# Editing a minibinder against a transglutaminase-like enzyme

The target is a transglutaminase-like enzyme, a putative cysteine protease.

Target sequence: MEDLSEFLRETDCIDFSNPLLVQKADELKAASSDEVDYIERAYRFVRDEIPHSWDARLTVVSKKASDVLKNGTGICWTKSCLLAALLRANKIPGGISYQYLTRADDASDGYIIHALNTVYIDSLQKWIRLDARGNKAGVNAQFSLEKEILAFPARPEFGEKDYCDNHTDLDARLKEILNTSGNILEVRAEW

Starting binder sequence: MTEREQRLELAYAAYLRSLLEQLQALARGRPYSSRPGGPSAPPRKPSPEQIRRAFAAARRRNRRSREYFAALRSQLSPEARERIARRVREELGV

Modelled complex:
């Protein structure tokens, strides 16, 4: 069993001690009846109230959880950092999982790395995955304890992959892309 | 306007834009892709029957999203919703 404490750490991108993160986590906690309700409220906040930069056509580059709150927008990478930060701020282990997806319906426009979250639910003693990318026409990610309802099911016939992995921090390659980009709408990442 | 209200307006505008883009793609006989990169656009001239089938399929696919959209809408004033709808339509040329 991996040490859950590794998924409770603060990182440069998962900066849950930042005052904006503390305030938001406290607001969500005060409205919550229990651990599962907190997780769902944090999920719904990130999914619904933080528009995805590509959907909203915003260019600002958020690089960490506190940037996402400050700027009011992010992409799947940094929105995953924000959800992990909100989880860890209330001592709920949270991590990041990746998919390798075509950008379009097929591989004609290349691939992109999609990020989503893992969360350990102590009262149920299990990990689940949650995708707070943000919904749009044709995208209906949901909170569910019964089965995963992600934004993008992976399609192996197009070379897509769901790594079903669990990481304590955003991948260093993605951090570097964020640190060197001036326009989030132009960001691309494959590995 | 509060920071939260600003975020909700942007989220509503983004969702409404995606819905109108889907409808525009279908009306023009183009596939609409929900993949991370956005709409794919291989142009074709569809028959009227193909257009009708595409609209019916889009309505079925969007039924579950209607509950989410309604919840988001309910957090905005009617005036904000109309202002945003006008802006998005102008942006898309409709």
């Amino acid at each position: 069993m991996e040490d859950l404490s590794e998924f409770l750490r603060e990182t440069d991108c998962i900066d849950f001690s930042n005052p904006l993160l503390v305030q938001k986590a406290d607001e969500l906690k005060a409205a919550s009846s229990d651990e599962v309700d907190y997780i769902e409220r944090a999920y719904r906040f990130v999914r619904d109230e933080i528009p995805h930069s590509w959907d909203a056509r915003l260019t600002v580059v958020s690089k960490k959880a506190s940037d996402v709150l400050k700027n009011g927008t992010g992409i799947c990478w940094t929105k995953s950092c924000l959800l992990a930060a909100l989880l860890r701020a209330n001592k709920i282990p949270g991590g990041i999982s990746y998919q390798y997806l075509t950008r379009a319906d097929d591989a004609s426009d290349g691939y992109i790395i999609h990020a989503l979250n893992t969360v350990y639910i102590d009262s149920l003693q299990k990990w689940i995955r949650l995708d707070a990318r943000g919904n749009k026409a044709g995208v209906n990610a949901q909170f569910s304890l019964e089965k995963e309802i992600l934004a993008f099911p992976a399609r192996p016939e197009f070379g897509e992959k769901d790594y079903c992995d669990n990481h304590t921090d955003l991948d260093a390659r993605l951090k570097e892309i964020l640190n060197t980009s001036g326009n989030i709408l132009e960001v691309r990442a494959e590995w | 306007m509060t920071e939260r209200e600003q975020r909700l307006e942007l989220a509503y505008a983004a969702y409404l834009r995606s819905l109108l883009e889907q409808l525009q793609a279908l009306a023009r006989g183009r596939p609409y892709s929900s993949r991370p990169g956005g709409p794919s656009a291989p142009p074709r001239k569809p028959s009227p029957e193909q257009i009708r089938r595409a609209f019916a399929a889009a309505r079925r696919r969007n039924r579950r999203s209607r509950e989410y959209f309604a919840a988001l809408r309910s957090q905005l004033s009617p005036e904000a919703r109309e202002r945003i709808a006008r802006r998005v339509r102008e942006e898309l040329g409709v």

Every structure and outcome described here is a computed prediction, and none has been measured in an experiment.

## The first helix and the loop

The first design makes the binder edits E3A and Y15F, both in the first helix. Glu3 has no steady contact with the target, while Tyr15 rests against target Asn135 and Lys136. The design ranks better and becomes the current lead, on which further edits are built. Phe15 still lies against target Lys136, and Ala3 stays out of contact. The ring appears sufficient without its hydroxyl, although the gain could also come from alanine, which favors helices.

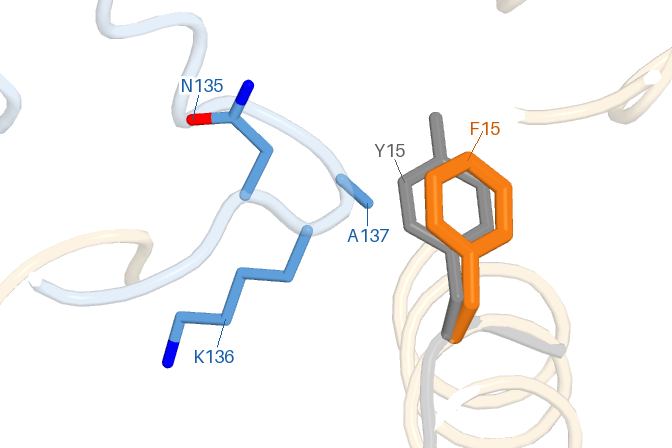
Y15F beside target Asn135, Lys136 and Ala137, with the old side chain in gray, the new one in orange and target residues in blue. The close-ups each come from a single predicted structure, whose polar contacts are dashed; the text follows the consensus of the predictions, so the two can differ.

Next come L8E in the first helix and S34Y in the loop. Leu8 leans on target Glu49, and Ser34 sits against target Gly138. Predicted affinity decreases sharply, so neither edit is kept. The binder can no longer be placed with confidence. Glutamate may be repelled by target Glu49, or tyrosine may be too bulky for a close approach to the target backbone.

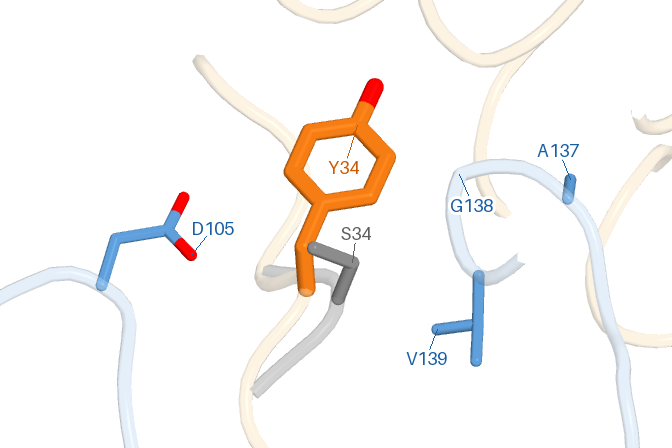
S34Y with target Asp105, Ala137, Gly138 and Val139.

R7W is paired with S65G. Arg7, in the first helix, lies across target Phe45, Glu49 and Gly72, forming a salt bridge with that glutamate and a hydrogen bond to its backbone. Ser65, in the second helix, only grazes target Asn140. This design ranks far worse and is dropped, with no reliable binding geometry to inspect. A rigid indole may fit poorly where flexible arginine lay, and glycine may weaken the second helix.

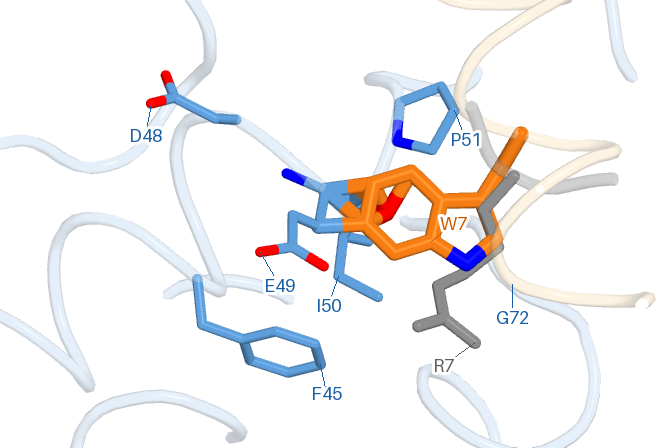
R7W among target Phe45, Glu49, Pro51 and Gly72.

A11D and R17Y both alter the first helix. Ala11 lightly brushes target Asp48 and Pro51. Arg17 donates a hydrogen bond to the backbone of target Asp55 and lies along target Arg57 despite their like charges. The pair is predicted to impair binding severely and is discarded. The resulting complex is uncertain, but aspartate would bring negative charge toward target Asp48, and tyrosine is unlikely to reproduce arginine's hydrogen bond.

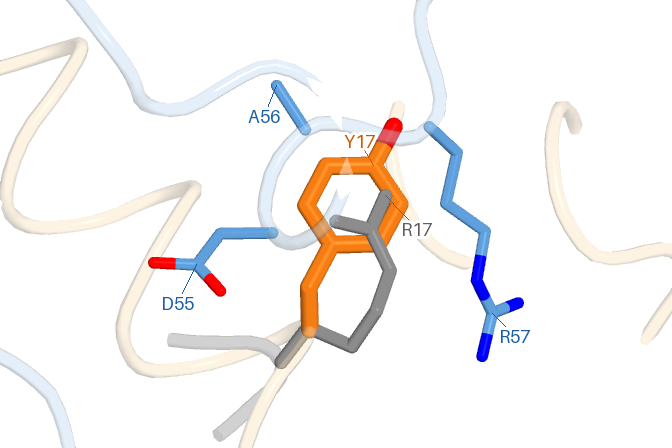
R17Y next to target Asp55, Ala56 and Arg57.

## The second helix and the loop

S65Q and S74G fall in the second helix, where Ser65 just reaches target Asn140 and Ser74 makes no lasting contact. Predicted affinity increases, and both edits join the current lead. Gln65 hydrogen-bonds to the backbone of target Lys136 and Val139, while Gly74 has no steady partner. The loop also adjusts, gaining hydrogen bonds to target Lys136 and Thr102 and losing one to the backbone of target Asp105. Glutamine's longer reach is a plausible explanation, though it is not tested alone.

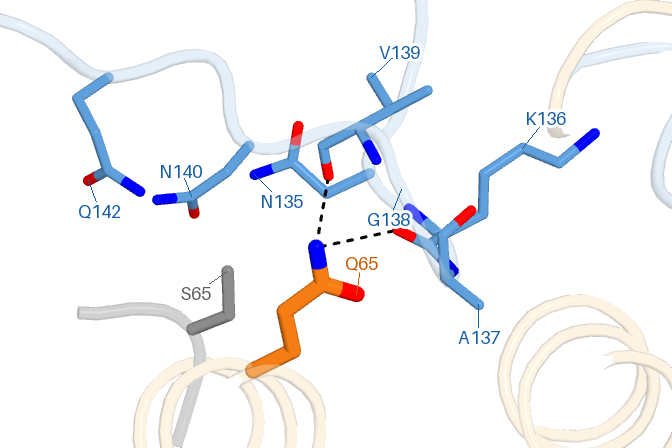
S65Q alongside target Asn135 through Asn140 and Gln142.

The following design combines G38A with A71R. Gly38, in the loop, shares a backbone hydrogen bond with target Asp105, and Ala71, in the second helix, has no regular partner. It ranks worse, leaving the current lead in place. Ala38 loses that bond and only skims target Arg103. Arg71 forms a salt bridge with target Asp48 but also approaches the positive charge of target Arg44. The loop may need a backbone shape that glycine adopts more easily than alanine.

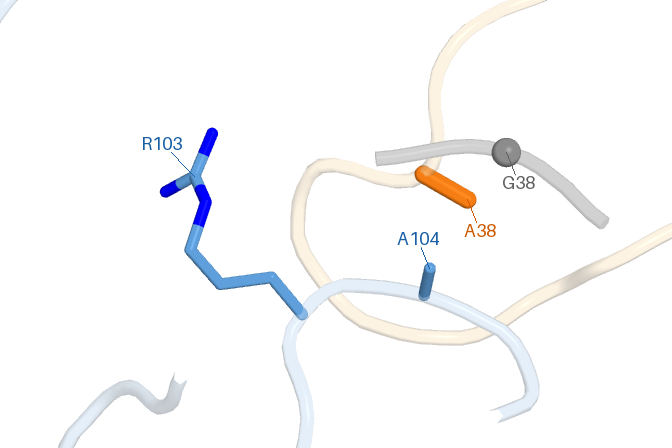
G38A near target Arg103 and Ala104.

A71R now appears with another second-helix edit, R64P. Ala71 is out of contact, and Arg64 makes only glancing contact with target Asn140. Together they are predicted to improve binding, and both are carried forward. Pro64 settles against target Asn140, perhaps because its compact ring suits that surface. Arg71 sits near target Arg44 and Arg47, like charges that do not explain a gain. Its presence in a better design does suggest that G38A was the earlier liability.

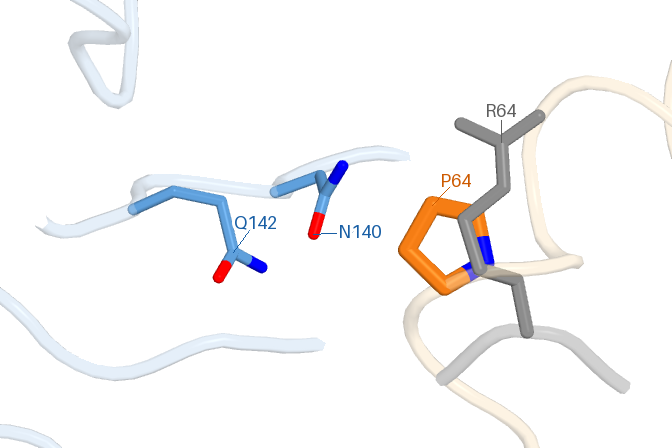
R64P with target Asn140 and Gln142.

## Loop contacts and the helical faces

R35S and P39A both change the loop. Arg35 hydrogen-bonds to target Thr102, lies against target Arg103, Ala104 and Phe152, and forms a salt bridge with target Glu160. Pro39 scarcely meets target Asp105. A large decrease in predicted affinity rules the pair out. Ser35 touches target Ala104 and bonds to the backbone of target Arg103, but the salt bridge and aromatic contact disappear, as does the bond from binder Gly38 to target Asp105. Ala39 has no steady contact. Serine is probably too short, and removing proline may also loosen the loop.

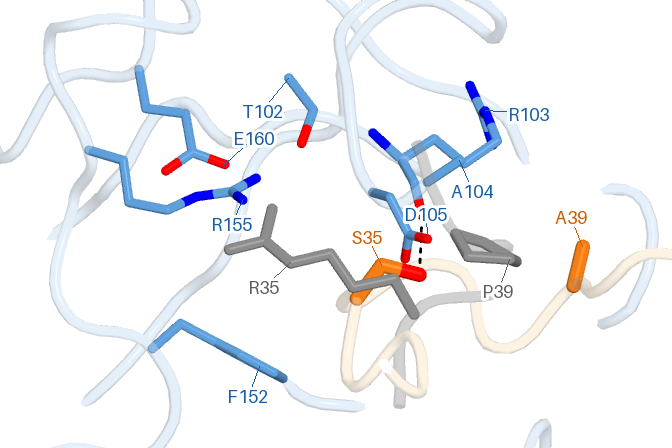
R35S and P39A with target Thr102 through Asp105, Phe152 and Glu160.

In the first helix, E21L replaces a glutamate that forms a salt bridge with target Arg57, and R28Q replaces an arginine with no consistent contact. The ranking is essentially unchanged, and the current lead stays. Neither new side chain engages the target. The salt bridge seems dispensable here, as ion pairs on protein surfaces often are.

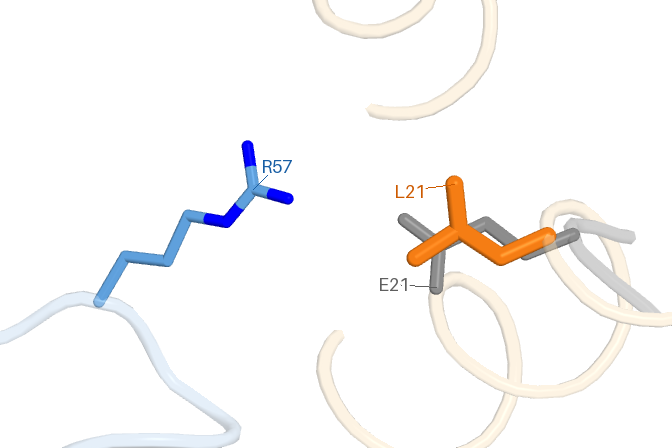
E21L beside target Arg57.

F15Y restores the original tyrosine, together with S40A in the loop. Phe15 rests on target Asn135 and Lys136, and Ser40 on target Asp106. The design ranks far worse and is set aside. Tyr15 keeps only target Lys136, Ala40 loses its contact, and binder Arg7 and Leu8 no longer press against target Glu49. The result agrees with the first design in suggesting a preference for phenylalanine, but losing Ser40 may contribute as well.

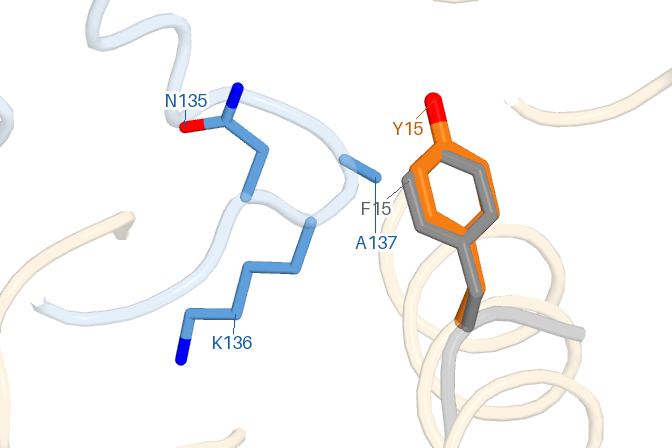
F15Y with target Asn135, Lys136 and Ala137.

Q22I and G38S follow. Gln22, in the first helix, contacts target Ala137, while Gly38 makes its backbone bond to target Asp105. Predicted affinity falls steeply, and the edits are rejected. No dependable arrangement of the complex emerges. Serine, like alanine, may restrict the loop at position 38, and branched isoleucine may fit the helix poorly.

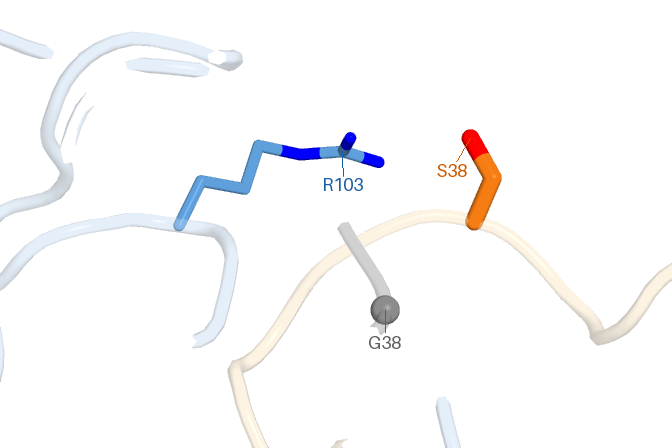
G38S near target Arg103, with the variant overlaid on the current lead's pose.

R4L and R7G replace arginines that each form a salt bridge with target Glu49; Arg7 also covers target Phe45 and Gly72. These edits are predicted to impair binding greatly and are not retained. Leu4 has no stable contact, and Gly7 only grazes target Pro51. Lost charge pairing, lost packing and a more flexible helix could all contribute.

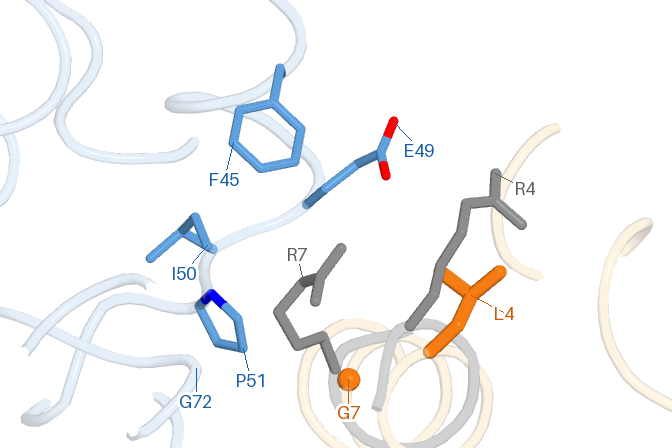
R7G and R4L with target Phe45, Glu49, Pro51 and Gly72.

Another design joins R35L to L72H. Arg35 spans the site lined by target Thr102, Phe152 and Glu160, whereas Leu72, in the second helix, hardly reaches target Asp48. It ranks far worse than the current lead, which stands. The binder's placement is too uncertain to assign contacts. Leucine offers a nonpolar surface but neither charge nor a side-chain hydrogen bond donor, so this result, like that with serine, suggests a need for a long, positive residue.

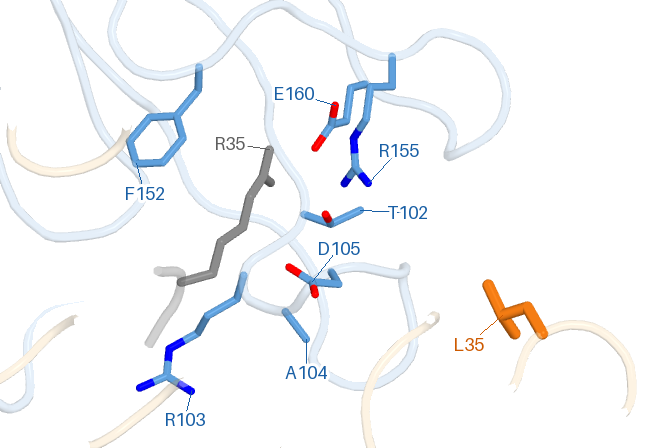
R35L among target Thr102, Phe152, Arg155 and Glu160, with the variant overlaid on the current lead's pose.

G38A is next combined with S40P. Gly38 bonds to the backbone of target Asp105, and Ser40 touches neighboring target Asp106. Predicted affinity decreases, so the loop stays as it was. The backbone of Ala38 bonds to target Arg103 instead, Pro40 makes no steady contact, and binder Arg35 loses its hydrogen bonds to target Thr102. Stiffening this stretch may shift the loop along its site.

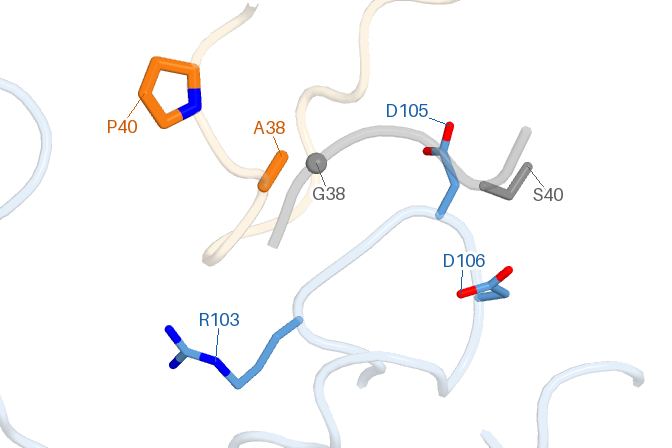
G38A and S40P beside target Arg103, Asp105 and Asp106.

L19I and R35K change the first helix and the loop. Leu19 is in marginal contact with target Ala137, and Arg35 holds its network around target Thr102, Phe152 and Glu160. Predicted affinity stays about level, and the edits are not adopted. Ile19 sits more closely against target Ala137, while Lys35 reproduces arginine's hydrogen bonds, packing and salt bridge. Set beside serine and leucine, lysine suggests that length and positive charge matter more than the guanidinium group itself.

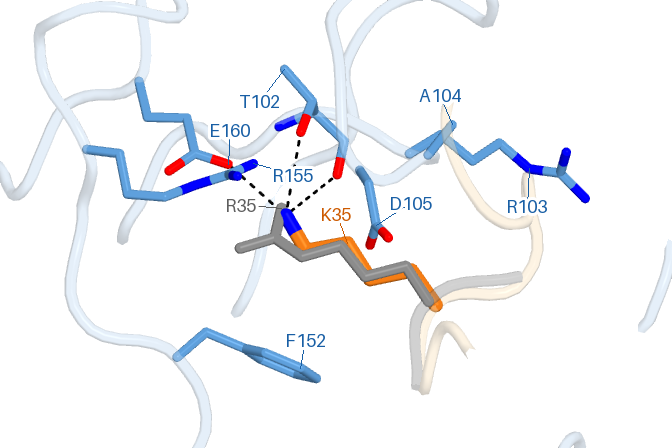
R35K among target Thr102, Arg103, Ala104, Phe152 and Glu160.

S40P is then paired with Y68R. Ser40 contacts target Asp106, and Tyr68, in the second helix, lies against target Asp48. The design ranks far worse and is abandoned, its docking left unresolved. Arginine might pair with target Asp48, but it removes an aromatic surface and brings positive charge toward target Arg47. Pro40 may share the blame, since every design replacing Ser40 ranks lower.

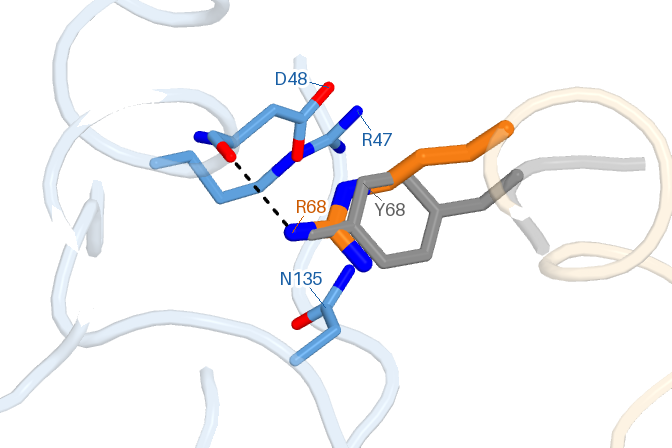
Y68R with target Arg47, Asp48 and Asn135.

Q22E and L26I both lie in the first helix, where Gln22 touches target Ala137 and Leu26 has no persistent contact. The pair is predicted to improve binding and enters the current lead. Glu22 keeps the same contact, and Ile26 remains off the interface. Binder Ala11, Ala14 and Asn62 gain contacts with target Pro51, Ala56 and Ala137, respectively, while binder Arg7 loses its interactions with target Glu49. The helix may settle differently, but contacts at the edited positions do not explain the gain.

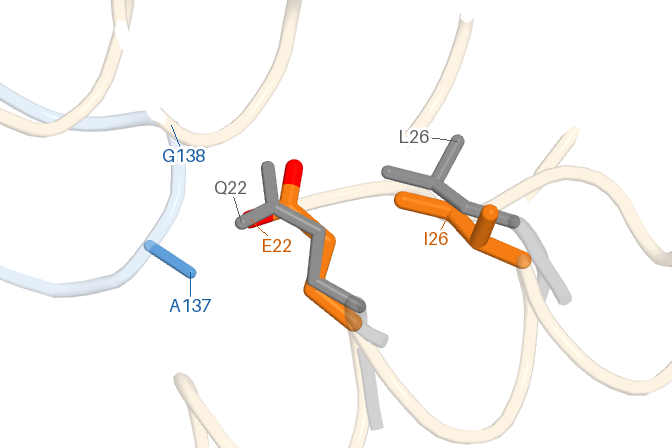
Q22E and L26I with target Ala137 and Gly138.

## The whole interface

This last design is the best overall and ranks far better than the start, with a confidently predicted interface. It carries E3A, Y15F, Q22E, L26I, R64P, S65Q, A71R and S74G.

Final binder sequence: MTAREQRLELAYAAFLRSLLEELQAIARGRPYSSRPGGPSAPPRKPSPEQIRRAFAAARRRNRPQREYFARLRGQLSPEARERIARRVREELGV

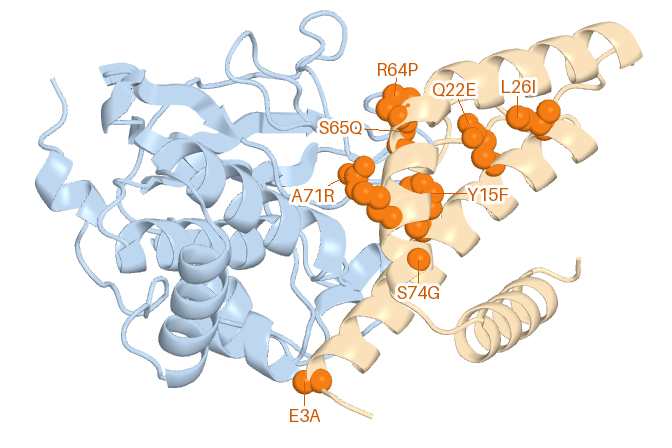
The final complex, with the target in pale blue, the binder in pale orange and side chains that differ from the start as orange spheres.

Because the edits come in pairs, preferences at single positions remain inferences. In the binder's first helix, the predictions favor keeping Arg4 near target Glu49 and Arg7 against target Phe45 and Gly72, where its packing seems more important than its salt bridge. They also favor nonpolar Leu8, small Ala11, phenylalanine at position 15 against target Lys136, and Arg17 bonded to the backbone of target Asp55.

In the loop, they favor arginine or lysine at position 35 to reach target Thr102 and Glu160, glycine at 38 for backbone pairing, and serine at 40. In the second helix, they favor Pro64 against target Asn140, Gln65 reaching the target backbone, and Tyr68 against target Asp48.

The predictions argue against acidic residues at binder positions 8 and 11, tryptophan or glycine at 7, a bulky ring at 34, a short or purely nonpolar side chain at 35, and replacements for Gly38 or Ser40.